The target is a bacterial DUF3795 domain-containing protein.

Target sequence: MELSTNEERMIAPCGVNCTYCYSHLKKKKPCPGCRSEDVGKPGHCLVCKIKTCAQDVGVVVCSDCSRYPCTLIKRLDKSYRTRYNESLVLNMKVIHEKGLAYYLDFEKRRLRCPACGGVLSIHYKQCASCGTTVAVPGLE

Starting binder: GPSPEEKAQRFIDYLEEQQEYAQRAAALYWRSGDRDLRENPRNYKQSLRRNLRFLERLARRFARELRNNGRFQRYLRRKFNKFRRFALQ

Modelled complex:
């Protein structure tokens, strides 16, 4: 998979799209994205085993790896499904079947705030513009 | 800014995208042959159910803004009821 534009490069090796990450969308000291410099990244992103593994095996995204979905990916995917109703393995499947341009548009529509048209974070389903939450945190 | 019809259509599109995503997830996870990926359907629909009261309040707000367009108001209610049935199944 080639990630050629700035928007495309926001897709982390693990499949999380940093465009919709809470740490990126916050107003103070926003994270610049997984593939960017370390300044502004949350501590756990600095030591991410999935990113390191992708670099070591030479893949741009983990779904390009012959072992996909591996144990590390399955564990993250289950956490994201349980905590955030986000399906990383599904998202990579949509890219494979429909292409990257289709996926980015599909994700933009799916994470568009129904109240104001702003951007919802995947971690809280909360709009970065109007503050509206479309899911009750902690109930999965 | 956007018209009442445009706001309502944006809301309808949101509902349809949430349903499509959940249906694609169901196809991938609910009867997966890989035990580590297999998922209980109830876990996936709980988020949609928890949001129904909020989404119903939005639907009523957009319906009030459509008071001079009964055709679109009925269209909005039909689309929301379709989503509600999906989320409750």

All structures and binding changes described here are computed predictions, not experimental observations.

What happens when binder arginine 24, on the first helix, becomes tyrosine? The predicted effect is negative. Arg24 rests against target Leu90, near the like charge of Lys98. Tyrosine hydrogen bonds to that lysine but gives up Leu90, and the binder's salt bridges to target Lys74 also disappear.

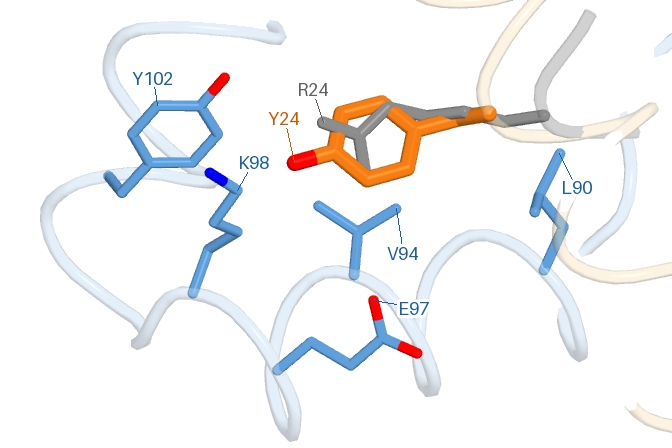
Arginine 24 (gray) to tyrosine (orange), with target Leu90, Glu97 and Lys98 among the residues in blue. Throughout, dashed lines are the polar contacts of just the one model drawn; the discussion ignores those that don't recur across predictions.

Does mutating glutamine 46 to arginine, on the binder's second helix, matter? The predicted effect is negligible. Neither side chain keeps a steady hold on the target.

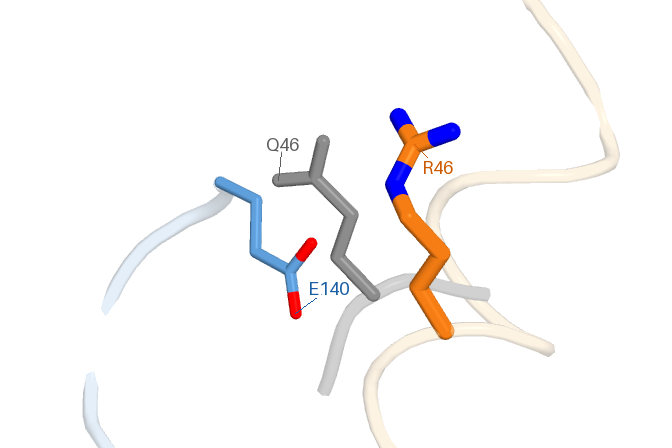
Glutamine 46 to arginine, with target Glu140.

How does a candidate fare with arginine 24 changed to valine? The predicted effect is strongly negative. Valine leaves target Leu90 and only grazes Val94 and Lys98, so it seems too short for this position. Binder Tyr21 also loses its hydrogen bond to the backbone of target Ser87.

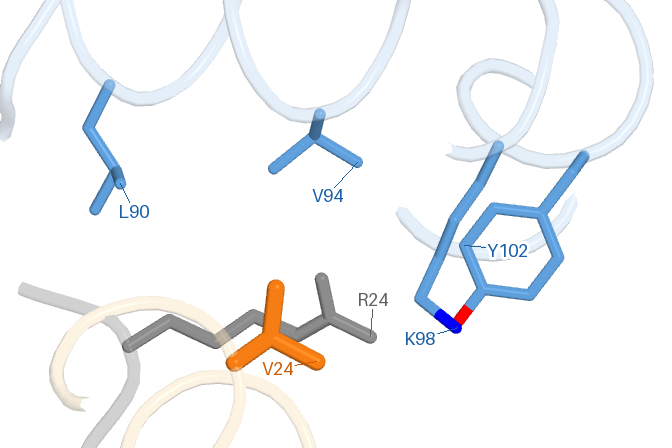
Arginine 24 to valine, with target Leu90, Val94 and Lys98.

What about leucine 58 to valine, on the second helix? This mutation has a large negative predicted effect. Binder Leu58 lies against target Pro114 and Ala115, while valine holds neither, and binder Arg10 loses contacts nearby. Both side chains are hydrophobic, which suggests that reach matters here.

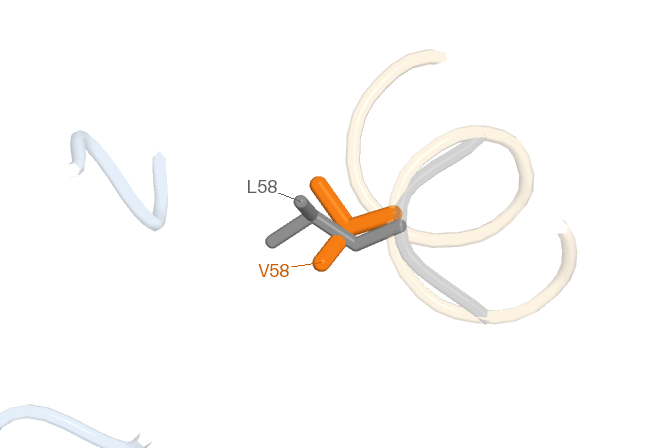
Leucine 58 to valine, with the old binder laid onto the new pose and no target residue close enough to draw.

What follows from changing tyrosine 29, on the first helix, to leucine? The predicted effect is sharply negative. Binder Tyr29 hydrogen bonds to target Asp77 and lies against Arg81 and Ser87. Leucine keeps none of this, and the binder shifts position. A ring tipped with a hydroxyl probably suits this polar patch better.

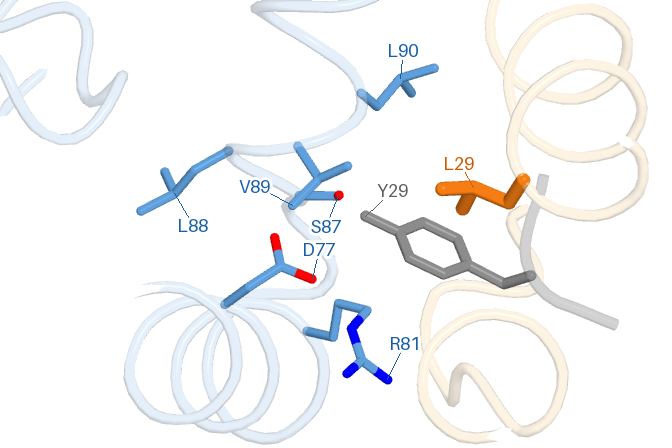
Tyrosine 29 to leucine, with target Asp77, Arg81 and Ser87.

How does leucine 37 to phenylalanine, on the second helix, compare with the incumbent? Its predicted effect is strongly negative. Binder Leu37 only brushes the target and phenylalanine finds no lasting contact, so the cause may be indirect. Elsewhere, binder Arg10 loses its hydrogen bond to target Ala115, and binder Glu17 its salt bridge to target Arg109.

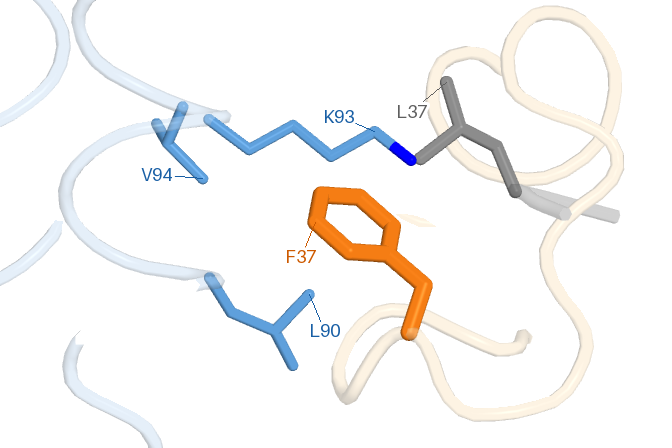
Leucine 37 to phenylalanine, with the old binder laid onto the new pose beside target Leu90, Lys93 and Val94.

What if binder tyrosine 29 becomes glycine? The predicted effect is negative. Removing the side chain removes its contacts with target Asp77, Arg81 and Ser87, again pointing to the value of tyrosine. Those losses do not explain why glycine costs less than leucine.

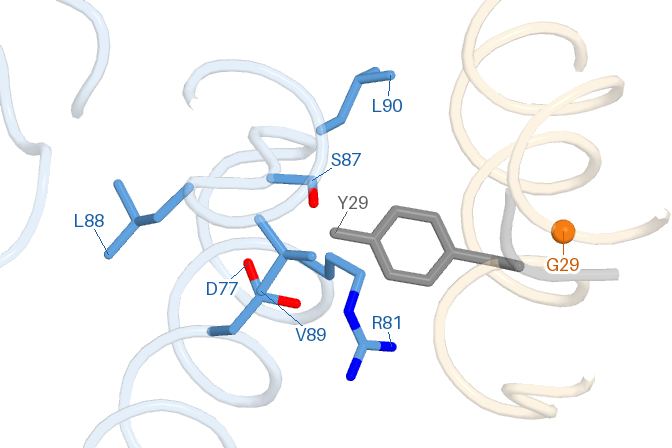
Tyrosine 29 to glycine, with target Asp77, Arg81 and Ser87.

Where does phenylalanine 54 to histidine, on the second helix, leave the binder? This candidate shows a negative predicted effect. Binder Phe54 sits against target Thr132 and Val134, whereas histidine merely skims Thr133. The more polar ring may be a poorer partner for this surface.

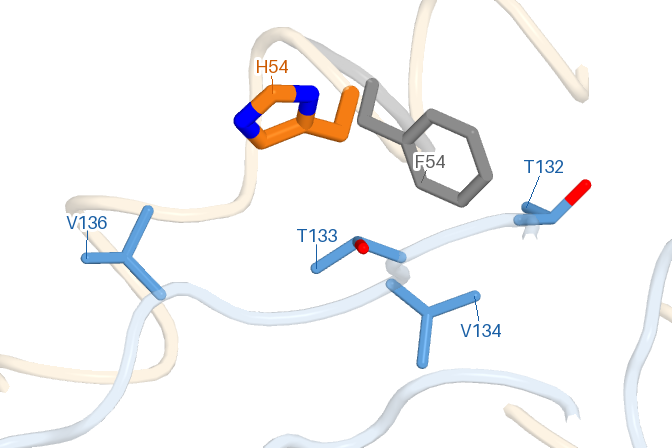
Phenylalanine 54 to histidine, with target Thr132, Thr133 and Val134.

What does aspartate 36 to phenylalanine do, on the same helix? The predicted effect is negative. The ring spreads over target Lys74, Arg75 and Lys78 but cannot keep aspartate's salt bridge to Lys74. The broader contact apparently does not make up for removing an acid from this positively charged patch.

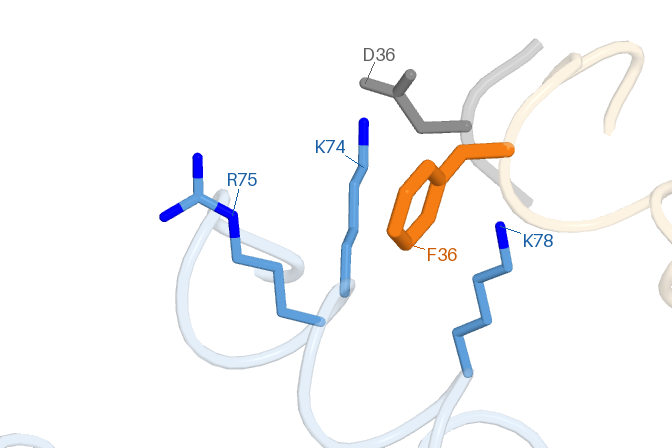
Aspartate 36 to phenylalanine, with target Lys74, Arg75 and Lys78.

And tyrosine 21 to histidine, on the first helix? Here the predicted effect is strongly negative. Binder Tyr21 nestles among target Leu90, Phe106 and Arg110 and hydrogen bonds to Asn91 and the Ser87 backbone. Histidine retains only Phe106 and Arg110, and the pose moves. The smaller ring probably cannot span the site.

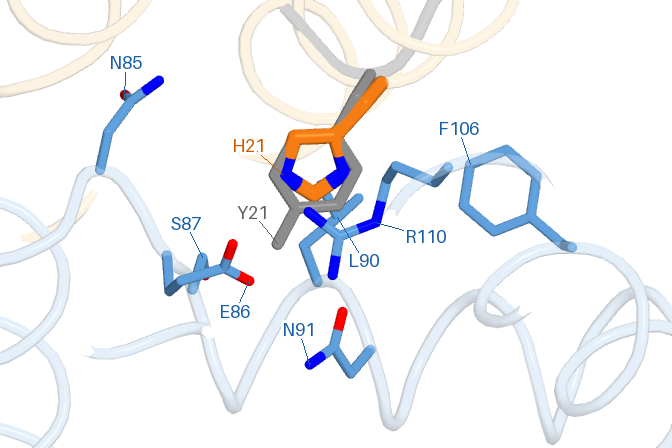
Tyrosine 21 to histidine, with target Ser87, Leu90, Asn91, Phe106 and Arg110.

How does the binder respond to arginine 24 to leucine? The predicted effect is negative. Leucine meets target Val94 and Phe106, but binder Tyr21 loses its hydrogen bond to target Ser87. With tyrosine, valine and leucine all falling short, a long, charged side chain seems preferred here. The starting binder is still the incumbent.

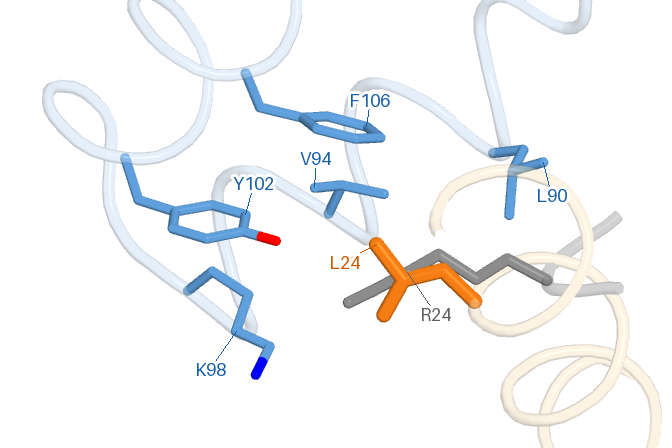
Arginine 24 to leucine, with target Leu90, Val94 and Phe106.

What comes of mutating glutamate 17, on the first helix, to alanine? The predicted effect is strongly positive, and this candidate becomes the incumbent. Alanine gives up a salt bridge to target Arg109 yet still fits against Phe106, Arg109 and Arg110. Binder Tyr14 now reaches target Arg110, binder Arg24 forms a salt bridge with target Glu97, and binder Leu28 meets target Lys93, although binder Arg10 loses its hydrogen bond to target Ala115. A small side chain may let the whole helix settle more favorably.

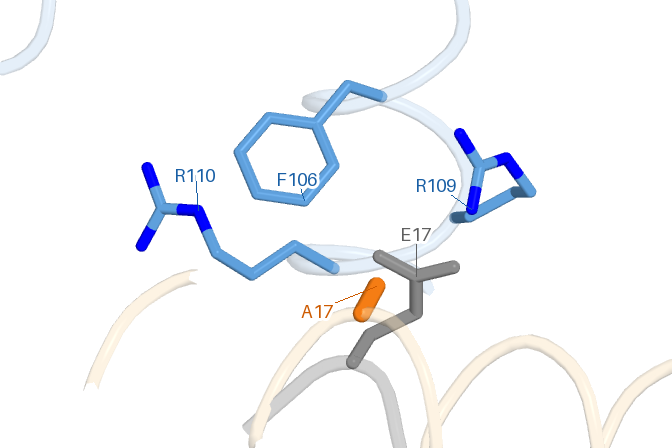
Glutamate 17 to alanine, with target Phe106, Arg109 and Arg110.

With binder Ala17 carried forward, what does phenylalanine 54 to isoleucine do? The predicted effect is roughly neutral. In this incumbent the ring rests on target Thr132, and isoleucine only grazes Thr133. Histidine also loses contact, so hydrophobic character may be what separates them, though the two are tested in different backgrounds.

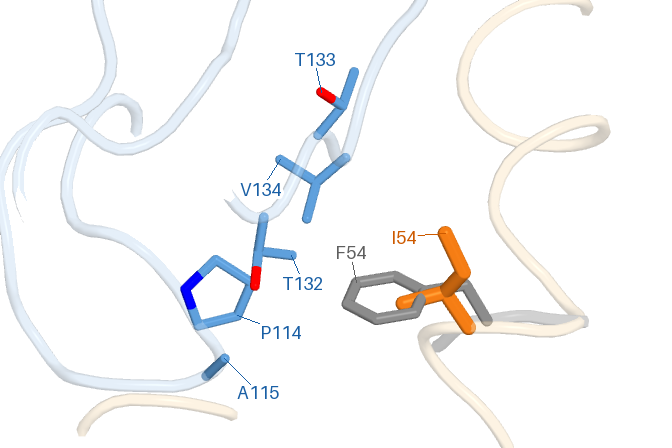
Phenylalanine 54 to isoleucine, with target Thr132, Thr133 and Val134.

Does arginine 50 to alanine, on the second helix, make a difference? Predicted binding is about the same. Arginine has only glancing contact with target Ala135 and Val136, and alanine with Ala135, so there seems little to lose.

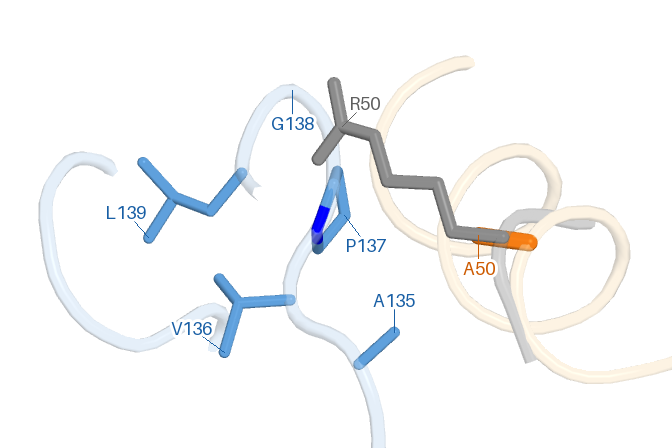
Arginine 50 to alanine, with target Ala135, Val136 and Pro137.

What if arginine 61, farther along that helix, becomes aspartate? The predicted effect is neutral. Binder Arg61 hydrogen bonds to the backbone of target Ala115, and aspartate makes no stable contact. That bond appears dispensable.

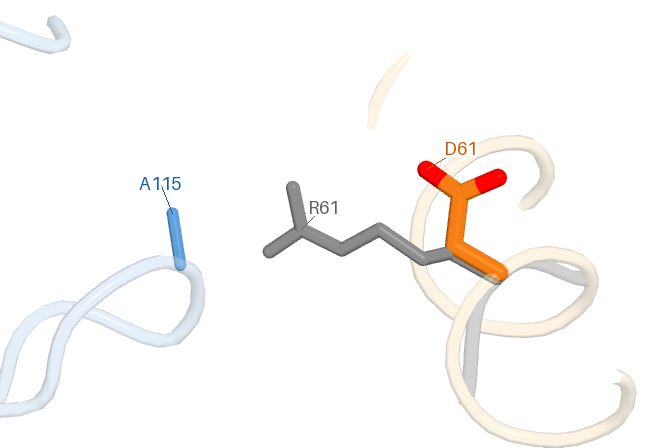
Arginine 61 to aspartate, with target Ala115.

How does glutamate 39 to arginine, also on the second helix, turn out? There is essentially no predicted effect. The salt bridge to target Arg81 goes, as does the one between binder Asp36 and target Lys74. Such charge pairs may add little when water competes for them.

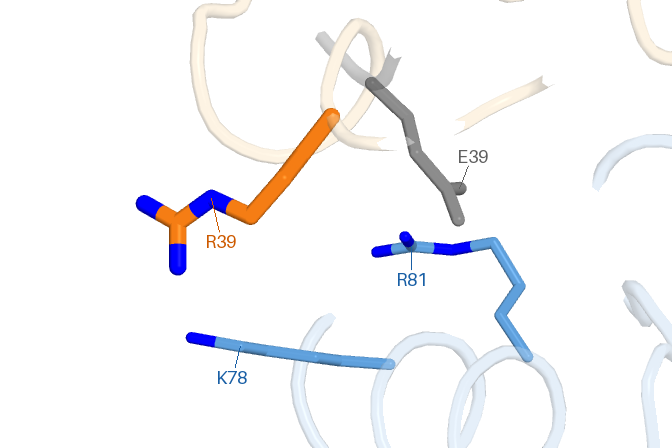
Glutamate 39 to arginine, with target Lys78 and Arg81.

What happens when tryptophan 30, in the loop after the binder's first helix, becomes glycine? The predicted effect is positive, making this candidate the incumbent. Neither residue has a steady target contact, but the surroundings rearrange. Binder Asp36 gains a salt bridge to target Lys78, and binder Leu37 and Asn40 settle against target Arg81. Some contacts go, including the salt bridge from binder Asp34 to target Lys74. A less bulky, more flexible loop may help the second helix seat itself.

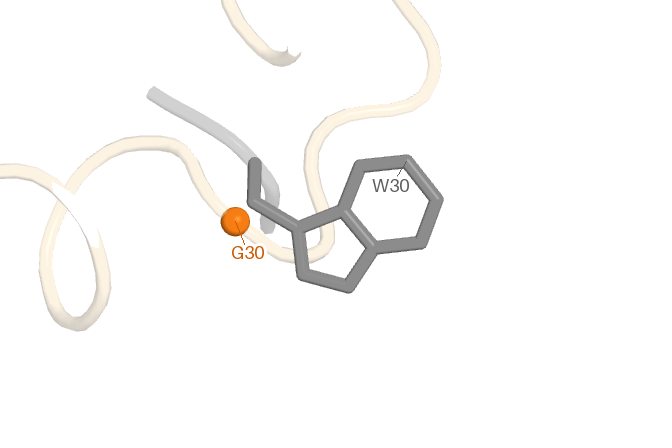
Tryptophan 30 to glycine, with no target residue near enough to draw.

The best design overall combines glutamate 17 to alanine with tryptophan 30 to glycine. Relative to the start, the predicted effect is strongly positive, and the interface is modelled with confidence.

Final binder: GPSPEEKAQRFIDYLEAQQEYAQRAAALYGRSGDRDLRENPRNYKQSLRRNLRFLERLARRFARELRNNGRFQRYLRRKFNKFRRFALQ

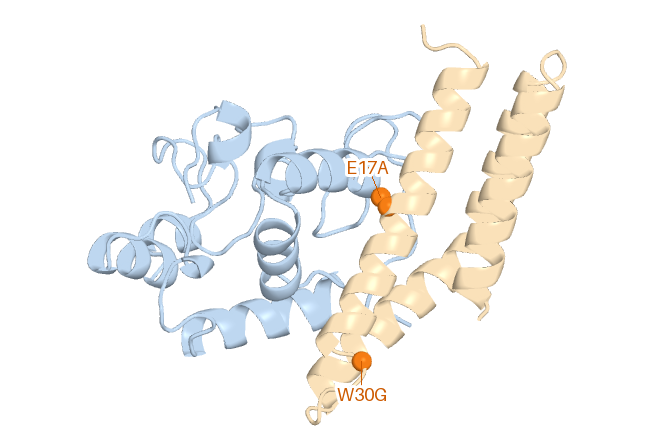
The final complex, with the target pale blue, the binder pale orange and the mutated positions, Ala17 and Gly30, as orange spheres.

The predictions favor a binder whose first helix carries much of the interface. They call for tyrosine at position 21, its ring among target Leu90, Phe106 and Arg110 and its hydroxyl within reach of Ser87 and Asn91, and for another tyrosine at 29 beside target Ser87. Binder position 17 does better with a small alanine than with glutamate, even though it faces two target arginines. Position 24 prefers arginine, which can pair with target Glu97.

Beyond that helix, the predictions favor glycine over tryptophan at binder position 30, an acid at 36 facing the target's lysines, leucine at 37, and a hydrophobic residue at 54. Position 58 appears to need leucine's reach to meet target Pro114 and Ala115. Binder positions 39, 46, 50 and 61 tolerate the mutations tried. The changes to avoid are replacing either key tyrosine, putting valine at 24 or 58, placing a bulky ring at 36 or 37, and putting histidine at 54.